A binder at this site had to cover exposed aromatic and aliphatic side chains while accommodating the acidic residues beside them, since burying a carboxylate without a partner is costly. The target was a protein-disulfide reductase from Cucujiformia, possibly a single domain of it, and the binder was a helical minibinder of 84 residues.

Target sequence: MKDAEDSVPSVNTAKYLDEKVNIETLVGKHILTKDGQVISVCRHFKAKKILIYFFSAAWAPAIDVIARLKSLYVENLNRNTRMEIIFVSSDTDESTFNQYFAEQGPWCAIPFRSAICDELRWMYGITCLPQIIVIRTDGTVITRKGKDELESLGNNVIVCWAEYIQQ

Starting binder: SRRERIKREIQRMMARFKGISQDPNFRLLVFLLLRSEDEKKIQKLKRKILGILEEAMEEAKKRGDEKYLKELEELKEAIRKYGQ

A model of the two together, with the target as the first chain:
Amino acid sequence: MKDAEDSVPSVNTAKYLDEKVNIETLVGKHILTKDGQVISVCRHFKAKKILIYFFSAAWAPAIDVIARLKSLYVENLNRNTRMEIIFVSSDTDESTFNQYFAEQGPWCAIPFRSAICDELRWMYGITCLPQIIVIRTDGTVITRKGKDELESLGNNVIVCWAEYIQQ
Amino acid sequence: SRRERIKREIQRMMARFKGISQDPNFRLLVFLLLRSEDEKKIQKLKRKILGILEEAMEEAKKRGDEKYLKELEELKEAIRKYGQ
């Protein structure tokens, strides 16, 4: 891509994002809880303001990231920062998906084989796993570097992400 | 279906083409378009996406970037056909 370096205005794409995004468009209508229940996204996110996408698969080594997310989840509950973690799986076998999700923390997952998983990976440009994308529930991106930030700041990162809860 | 075929065509272009196709806001608008089932929302999103593409095409013309302009024209036509 050749950029206009100086005097030529570039396309301002942000001005075309003038409406809030429906959370069901970002997650789907239903999600899977740790206990195996399928619940309503609209109802679950009613009081939530921040969505943490955890893009992973059983074949991607993520033990460290999962441990950090478990610790972060506890901190979110203690602070009531209104965050939710959603596992977005690249697993292609349901048994593998279930076993890997069982190893994770008490957050939610997009159900196995949901078409939105591929679409989210495409939209956020996910090319390697694991990755963490953090957004507000209205679609505004807080960070595309959530894995790096979590690794650098540990649980303190929750304060940084929570500062984006503004309305 | 025809809509599904065009959807996949748009996604392939978006993954391959450079420039505006890699812009996060543009990609979000296309993502919202391809997931929408509401015809009014589809037409509104198409208008926004096509507006961005027209602006990008004007910049490509000013720079004489004929390859990029051709890519933008292909994507524009696919977006126009989507939802018809």

All structures and binding outcomes here were computed, and none was checked by experiment. Each trial mutated the parent, meaning the best binder up to that point, and was compared with it.

Trial 1 made K18R in a binder loop, where Lys18 had no lasting contact with the target. By the model, the chance of binding stayed about the same, and the parent was kept. Arg18 found no steady partner either, so the mutation probably just exchanged one solvent-facing positive charge for another.

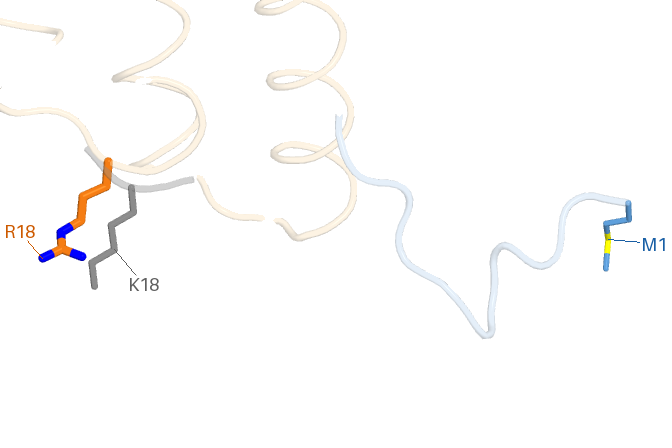
K18R is shown with target Met1, with the old side chain in gray, the new one in orange and the target in blue. Here and below, any dashes link polar atoms that lie close in one sampled model; only those that persist from model to model count as bonds in the text.

Trial 2 tested R27F in binder helix 2, where Arg27 hydrogen-bonded to the backbone of target Trp122. The model judged the mutant far less likely to bind. Phe27 lay against target Trp122 and Met123, but the hydrogen bond was gone and binder Leu28 lost touch with that methionine. Nonpolar contact apparently could not replace a donor aimed at the backbone.

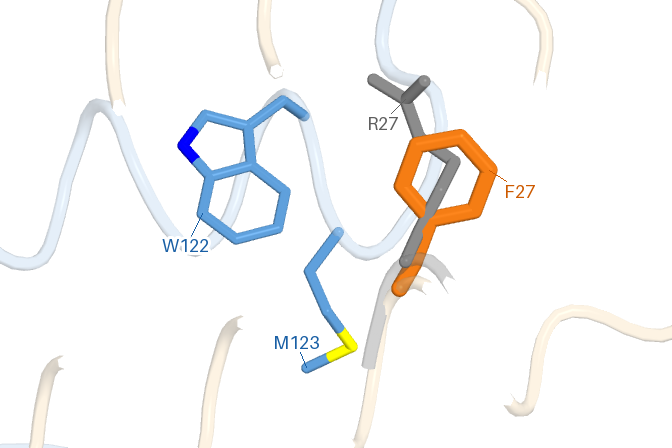
R27F is shown beside target Trp122 and Met123.

Trial 3, D23V/R27I, replaced the same arginine along with binder Asp23, a loop residue hydrogen-bonded to target Thr13. Predicted binding became far less likely. The binder could not be placed reliably, leaving no new contacts to interpret. Losing Arg27 was a plausible cause, although the two mutations were not separated.

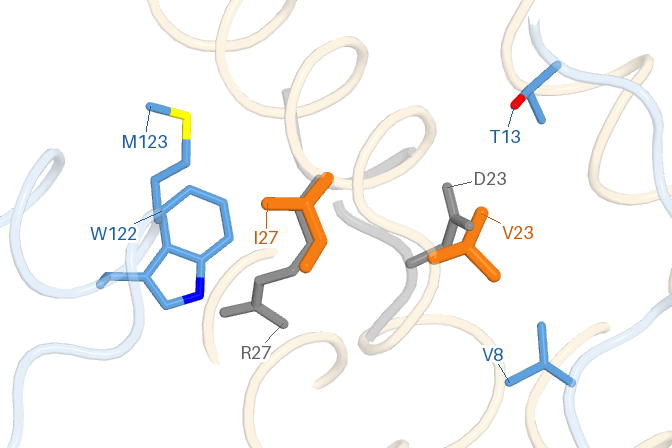
D23V/R27I is shown with target Val8, Thr13, Trp122 and Met123.

Trial 4 introduced L28F in helix 2, where the leucine rested on target Leu17 and Met123. This design was more likely to bind, by the model, and became the parent. Phe28 kept target Met123 and traded Leu17 for Val21 and Leu26, while binder Lys48 gained a salt bridge to target Glu19. The larger ring probably filled this hydrophobic patch more completely.

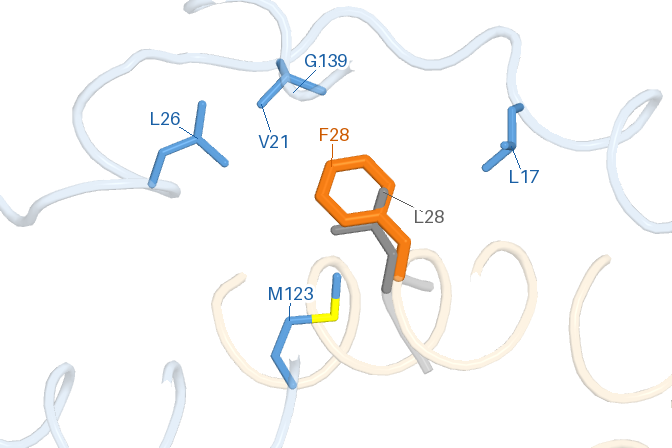
L28F is shown among target Leu17, Val21, Leu26, Met123 and Gly139.

In trial 5, F31Y added a hydroxyl to a helix 2 ring that sat against target Glu119, Leu120 and Met123. The modeled likelihood of binding hardly moved, so Phe31 stayed. Tyr31 held those contacts and hydrogen-bonded to the backbone of target Thr25, but binder Arg35 lost its bond to the backbone of target Glu24. The gain and loss may have canceled.

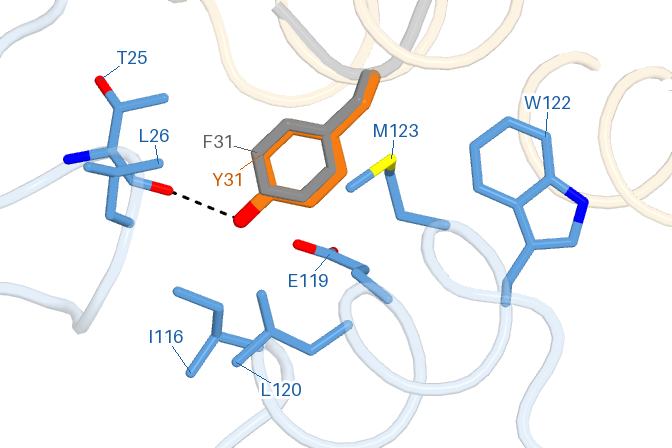
F31Y is shown with target residues including Thr25, Glu119, Leu120 and Met123.

Trial 6 moved to helix 3 with I52M, where the isoleucine touched target Val11, Thr13 and Tyr16. The mutant was predicted to be less likely to bind. Met52 made no lasting contact, the binder shifted, and its Asp23 and Asn25 lost their hydrogen bonds to target Thr13. The longer, more flexible side chain may have fitted poorly enough to disturb the seating.

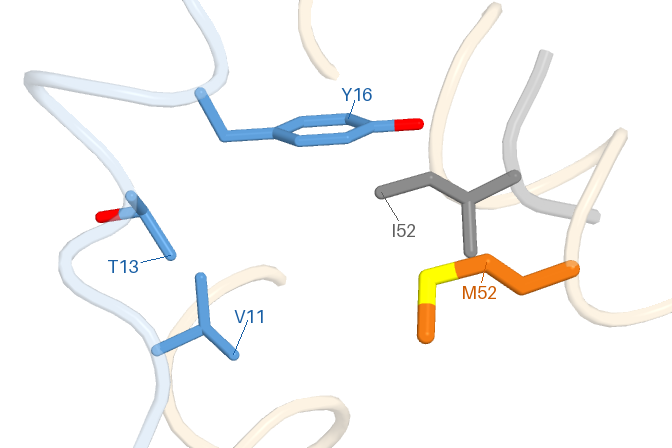
I52M is shown next to target Val11, Thr13 and Tyr16.

Trial 7 combined N25L/R35N in helix 2. Binder Asn25 had hydrogen-bonded to target Thr13, while binder Arg35 formed a salt bridge with target Glu119 and bonded to the backbone of target Glu24 and Thr25. Binding was less likely in the model. Leu25 touched target Thr13 and Ala14, and Asn35 merely leaned on target Glu119. The lost polar bonds probably mattered, though neither mutation could be blamed alone.

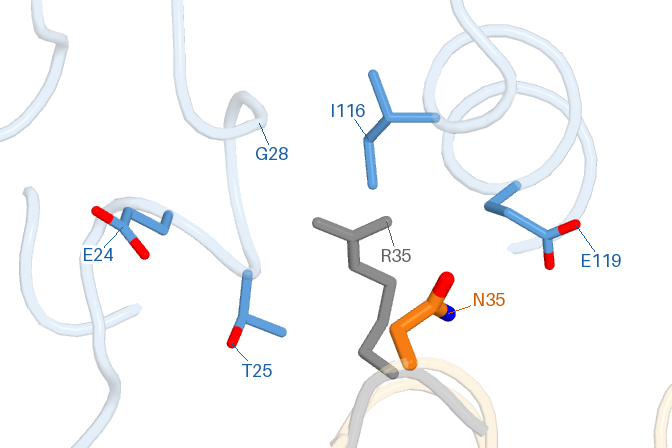
R35N is shown with target Glu24, Thr25, Gly28, Ile116 and Glu119.

Trial 8 made Q11M in helix 1, where the glutamine lay against target Trp122 and hydrogen-bonded to it through its own backbone. The model found the mutant more likely to bind, and Q11M was carried forward. Met11 kept both interactions and also reached target Glu119, while binder Glu37 gained a salt bridge with target Lys29. A long nonpolar chain plausibly suited the indole better than an amide did.

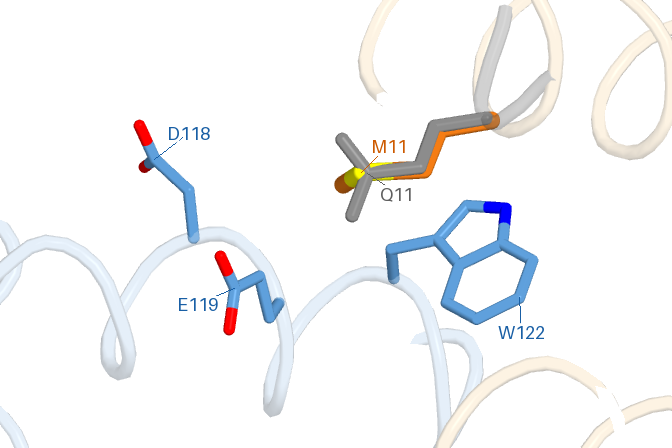
Q11M is shown beside target Asp118, Glu119 and Trp122.

Trial 9 was N25D/E71V. Binder Asn25 touched target Leu17 as well as bonding to Thr13, whereas Glu71 in binder helix 4 had no steady target partner. The pair left the design less likely to bind, by the model. Asp25 kept the same contacts and Val71 made none, so the contacts did not explain the drop. Extra negative charge near an acidic surface, or valine's weaker helix propensity, could have contributed.

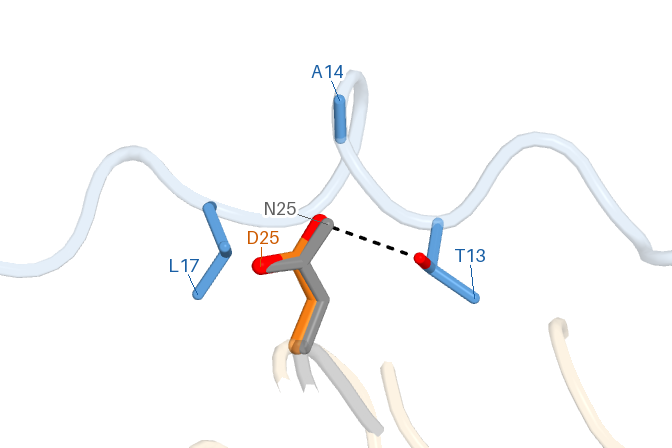
N25D is shown with target Thr13, Ala14 and Leu17.

Trial 10 put Q22D in a binder loop, at a glutamine with no persistent target contact. Predicted binding was about as likely as before, and the parent stood. Asp22 did not engage the target either, which probably explained the indifference.

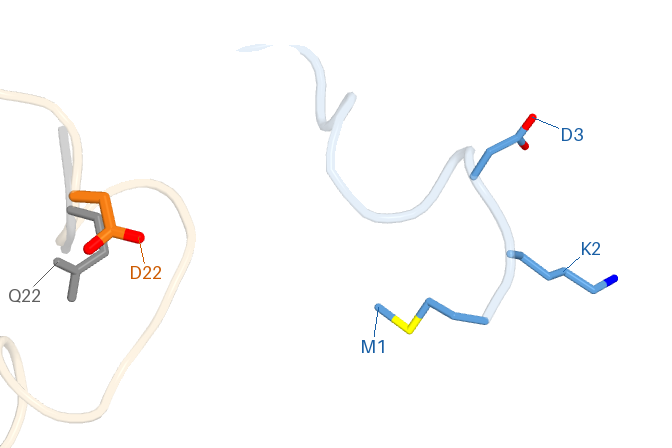
Q22D is shown with target Met1, Lys2 and Asp3.

Trial 11 changed the neighboring residue with D23Y, replacing the aspartate that hydrogen-bonded to target Thr13. The model saw little difference in the chance of binding, and Asp23 was retained. Tyr23 had no stable contact and binder Asn25 also lost its bond to target Thr13, while binder Leu34 gained contact with target Trp122. Those hydrogen bonds thus seemed dispensable, or at least replaceable.

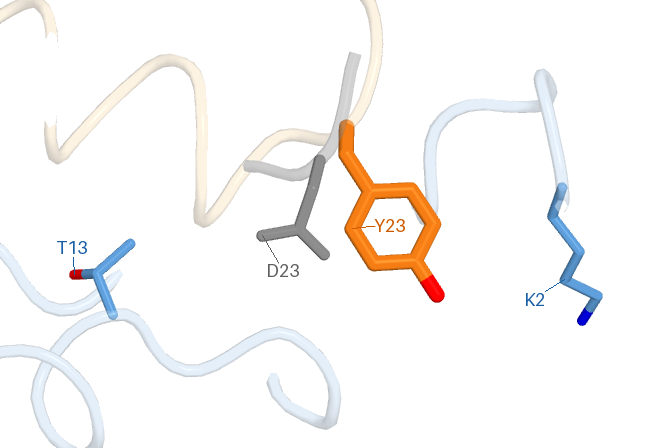
D23Y is shown alongside target Lys2 and Thr13.

Trial 12, M11V/G83R, altered the methionine lying on target Glu119 and Trp122, plus a glycine near the binder's C-terminus with no steady target contact. The result was far less likely to bind, according to the model. Val11 still touched target Trp122 but lost the backbone hydrogen bond and the Glu119 contact, and Arg83 found no partner. The short, branched valine was the likelier cause, though it was not tested alone.

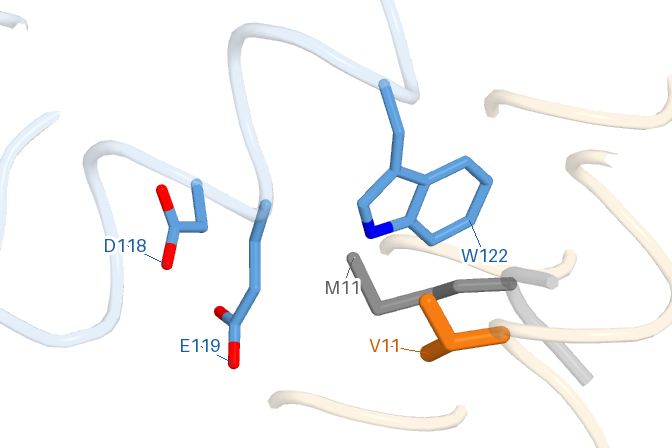
M11V is shown with target Asp118, Glu119 and Trp122.

Trial 13 paired A15N/L34F. Ala15 in binder helix 1 only grazed target Trp122, and Leu34 in helix 2 had no consistent target contact. Binding became more likely in the model, making this the new parent. Asn15 hydrogen-bonded to target Trp122 and Phe34 settled against it, although binder Met11 lost contact with target Glu119. Enclosing the tryptophan more fully probably helped, but the credit could not be divided between the mutations.

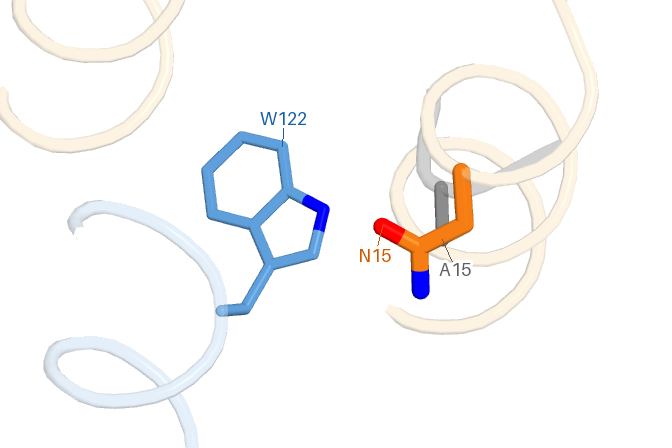
A15N is shown next to target Trp122.

Trial 14 tested V30F/I52G, where binder Val30 touched target Trp122 and binder Ile52 touched target Thr13 and Tyr16. The mutant was about equally likely to bind, by the model, and was not adopted. Phe30 stayed on the tryptophan, Gly52 only brushed target Val11 and Tyr16, and binder Ile20 and Phe26 gained contact with target Thr13. These neighbors may have made up for the missing side chain, or the two mutations may have offset each other.

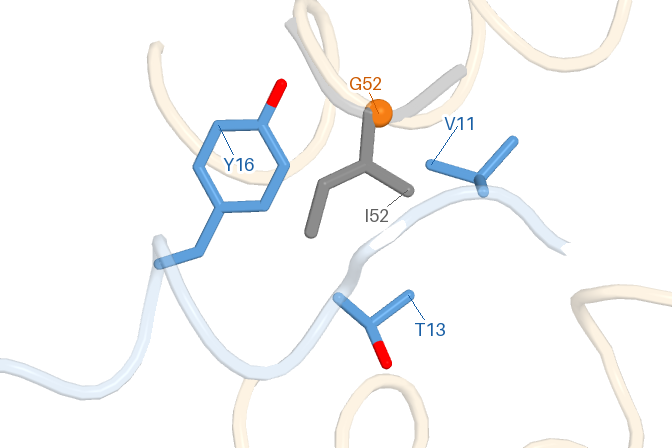
I52G is shown with target Val11, Thr13 and Tyr16.

Trial 15 made K44M in helix 3, at a lysine salt-bridged to target Glu19. The predicted chance of binding was essentially unchanged, so Lys44 remained. Met44 still touched that glutamate, and binder Glu55 gained a salt bridge with target Lys15. The original ion pair was perhaps worth little because binder Lys48 also paired with target Glu19.

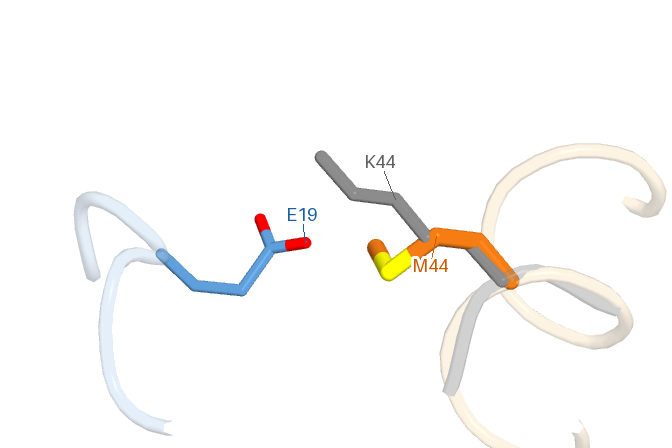
K44M is shown beside target Glu19.

The best design overall came from trial 13 and carried Q11M/A15N/L28F/L34F. By the model, it was far more likely to bind than the starting binder, and its interface was predicted with confidence.

Final binder: SRRERIKREIMRMMNRFKGISQDPNFRFLVFLLFRSEDEKKIQKLKRKILGILEEAMEEAKKRGDEKYLKELEELKEAIRKYGQ

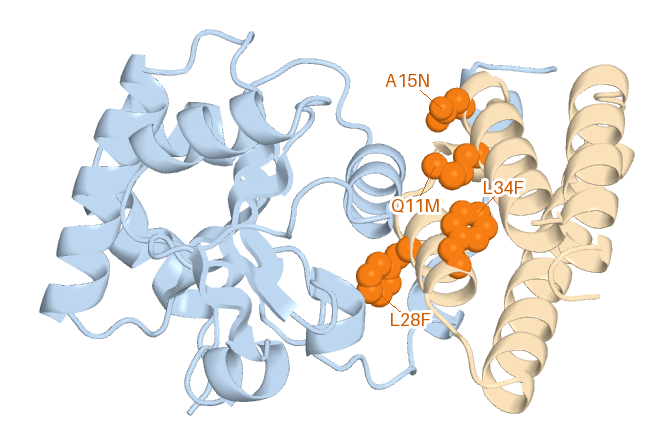
The final complex is shown with the target in pale blue, the binder in pale orange and the side chains that differ from the start as orange spheres.

For this target, the predictions favored a binder that surrounded target Trp122 with both packing and hydrogen bonds. Binder Met11, Met14, Val30 and Phe34 supplied the nonpolar surface, while Asn15, Arg27 and the Met11 backbone supplied the bonds. They also favored aromatic rings at binder positions 28 and 31, covering the patch formed by target Val21, Leu26, Leu120 and Met123. At the rim, the preferred design kept binder Lys7 and Arg35 against target Glu119, binder Lys48 against target Asp18 and Glu19, and a neutral Asn25 at target Thr13.

Binder positions 18, 22, 23 and 44 tolerated the single mutations tried. The predictions argued against a hydrophobic replacement for binder Arg27 and against methionine at position 52. With less certainty, because each came with a second mutation, they also disfavored valine at binder position 11, leucine or aspartate at 25, and a short neutral side chain at 35.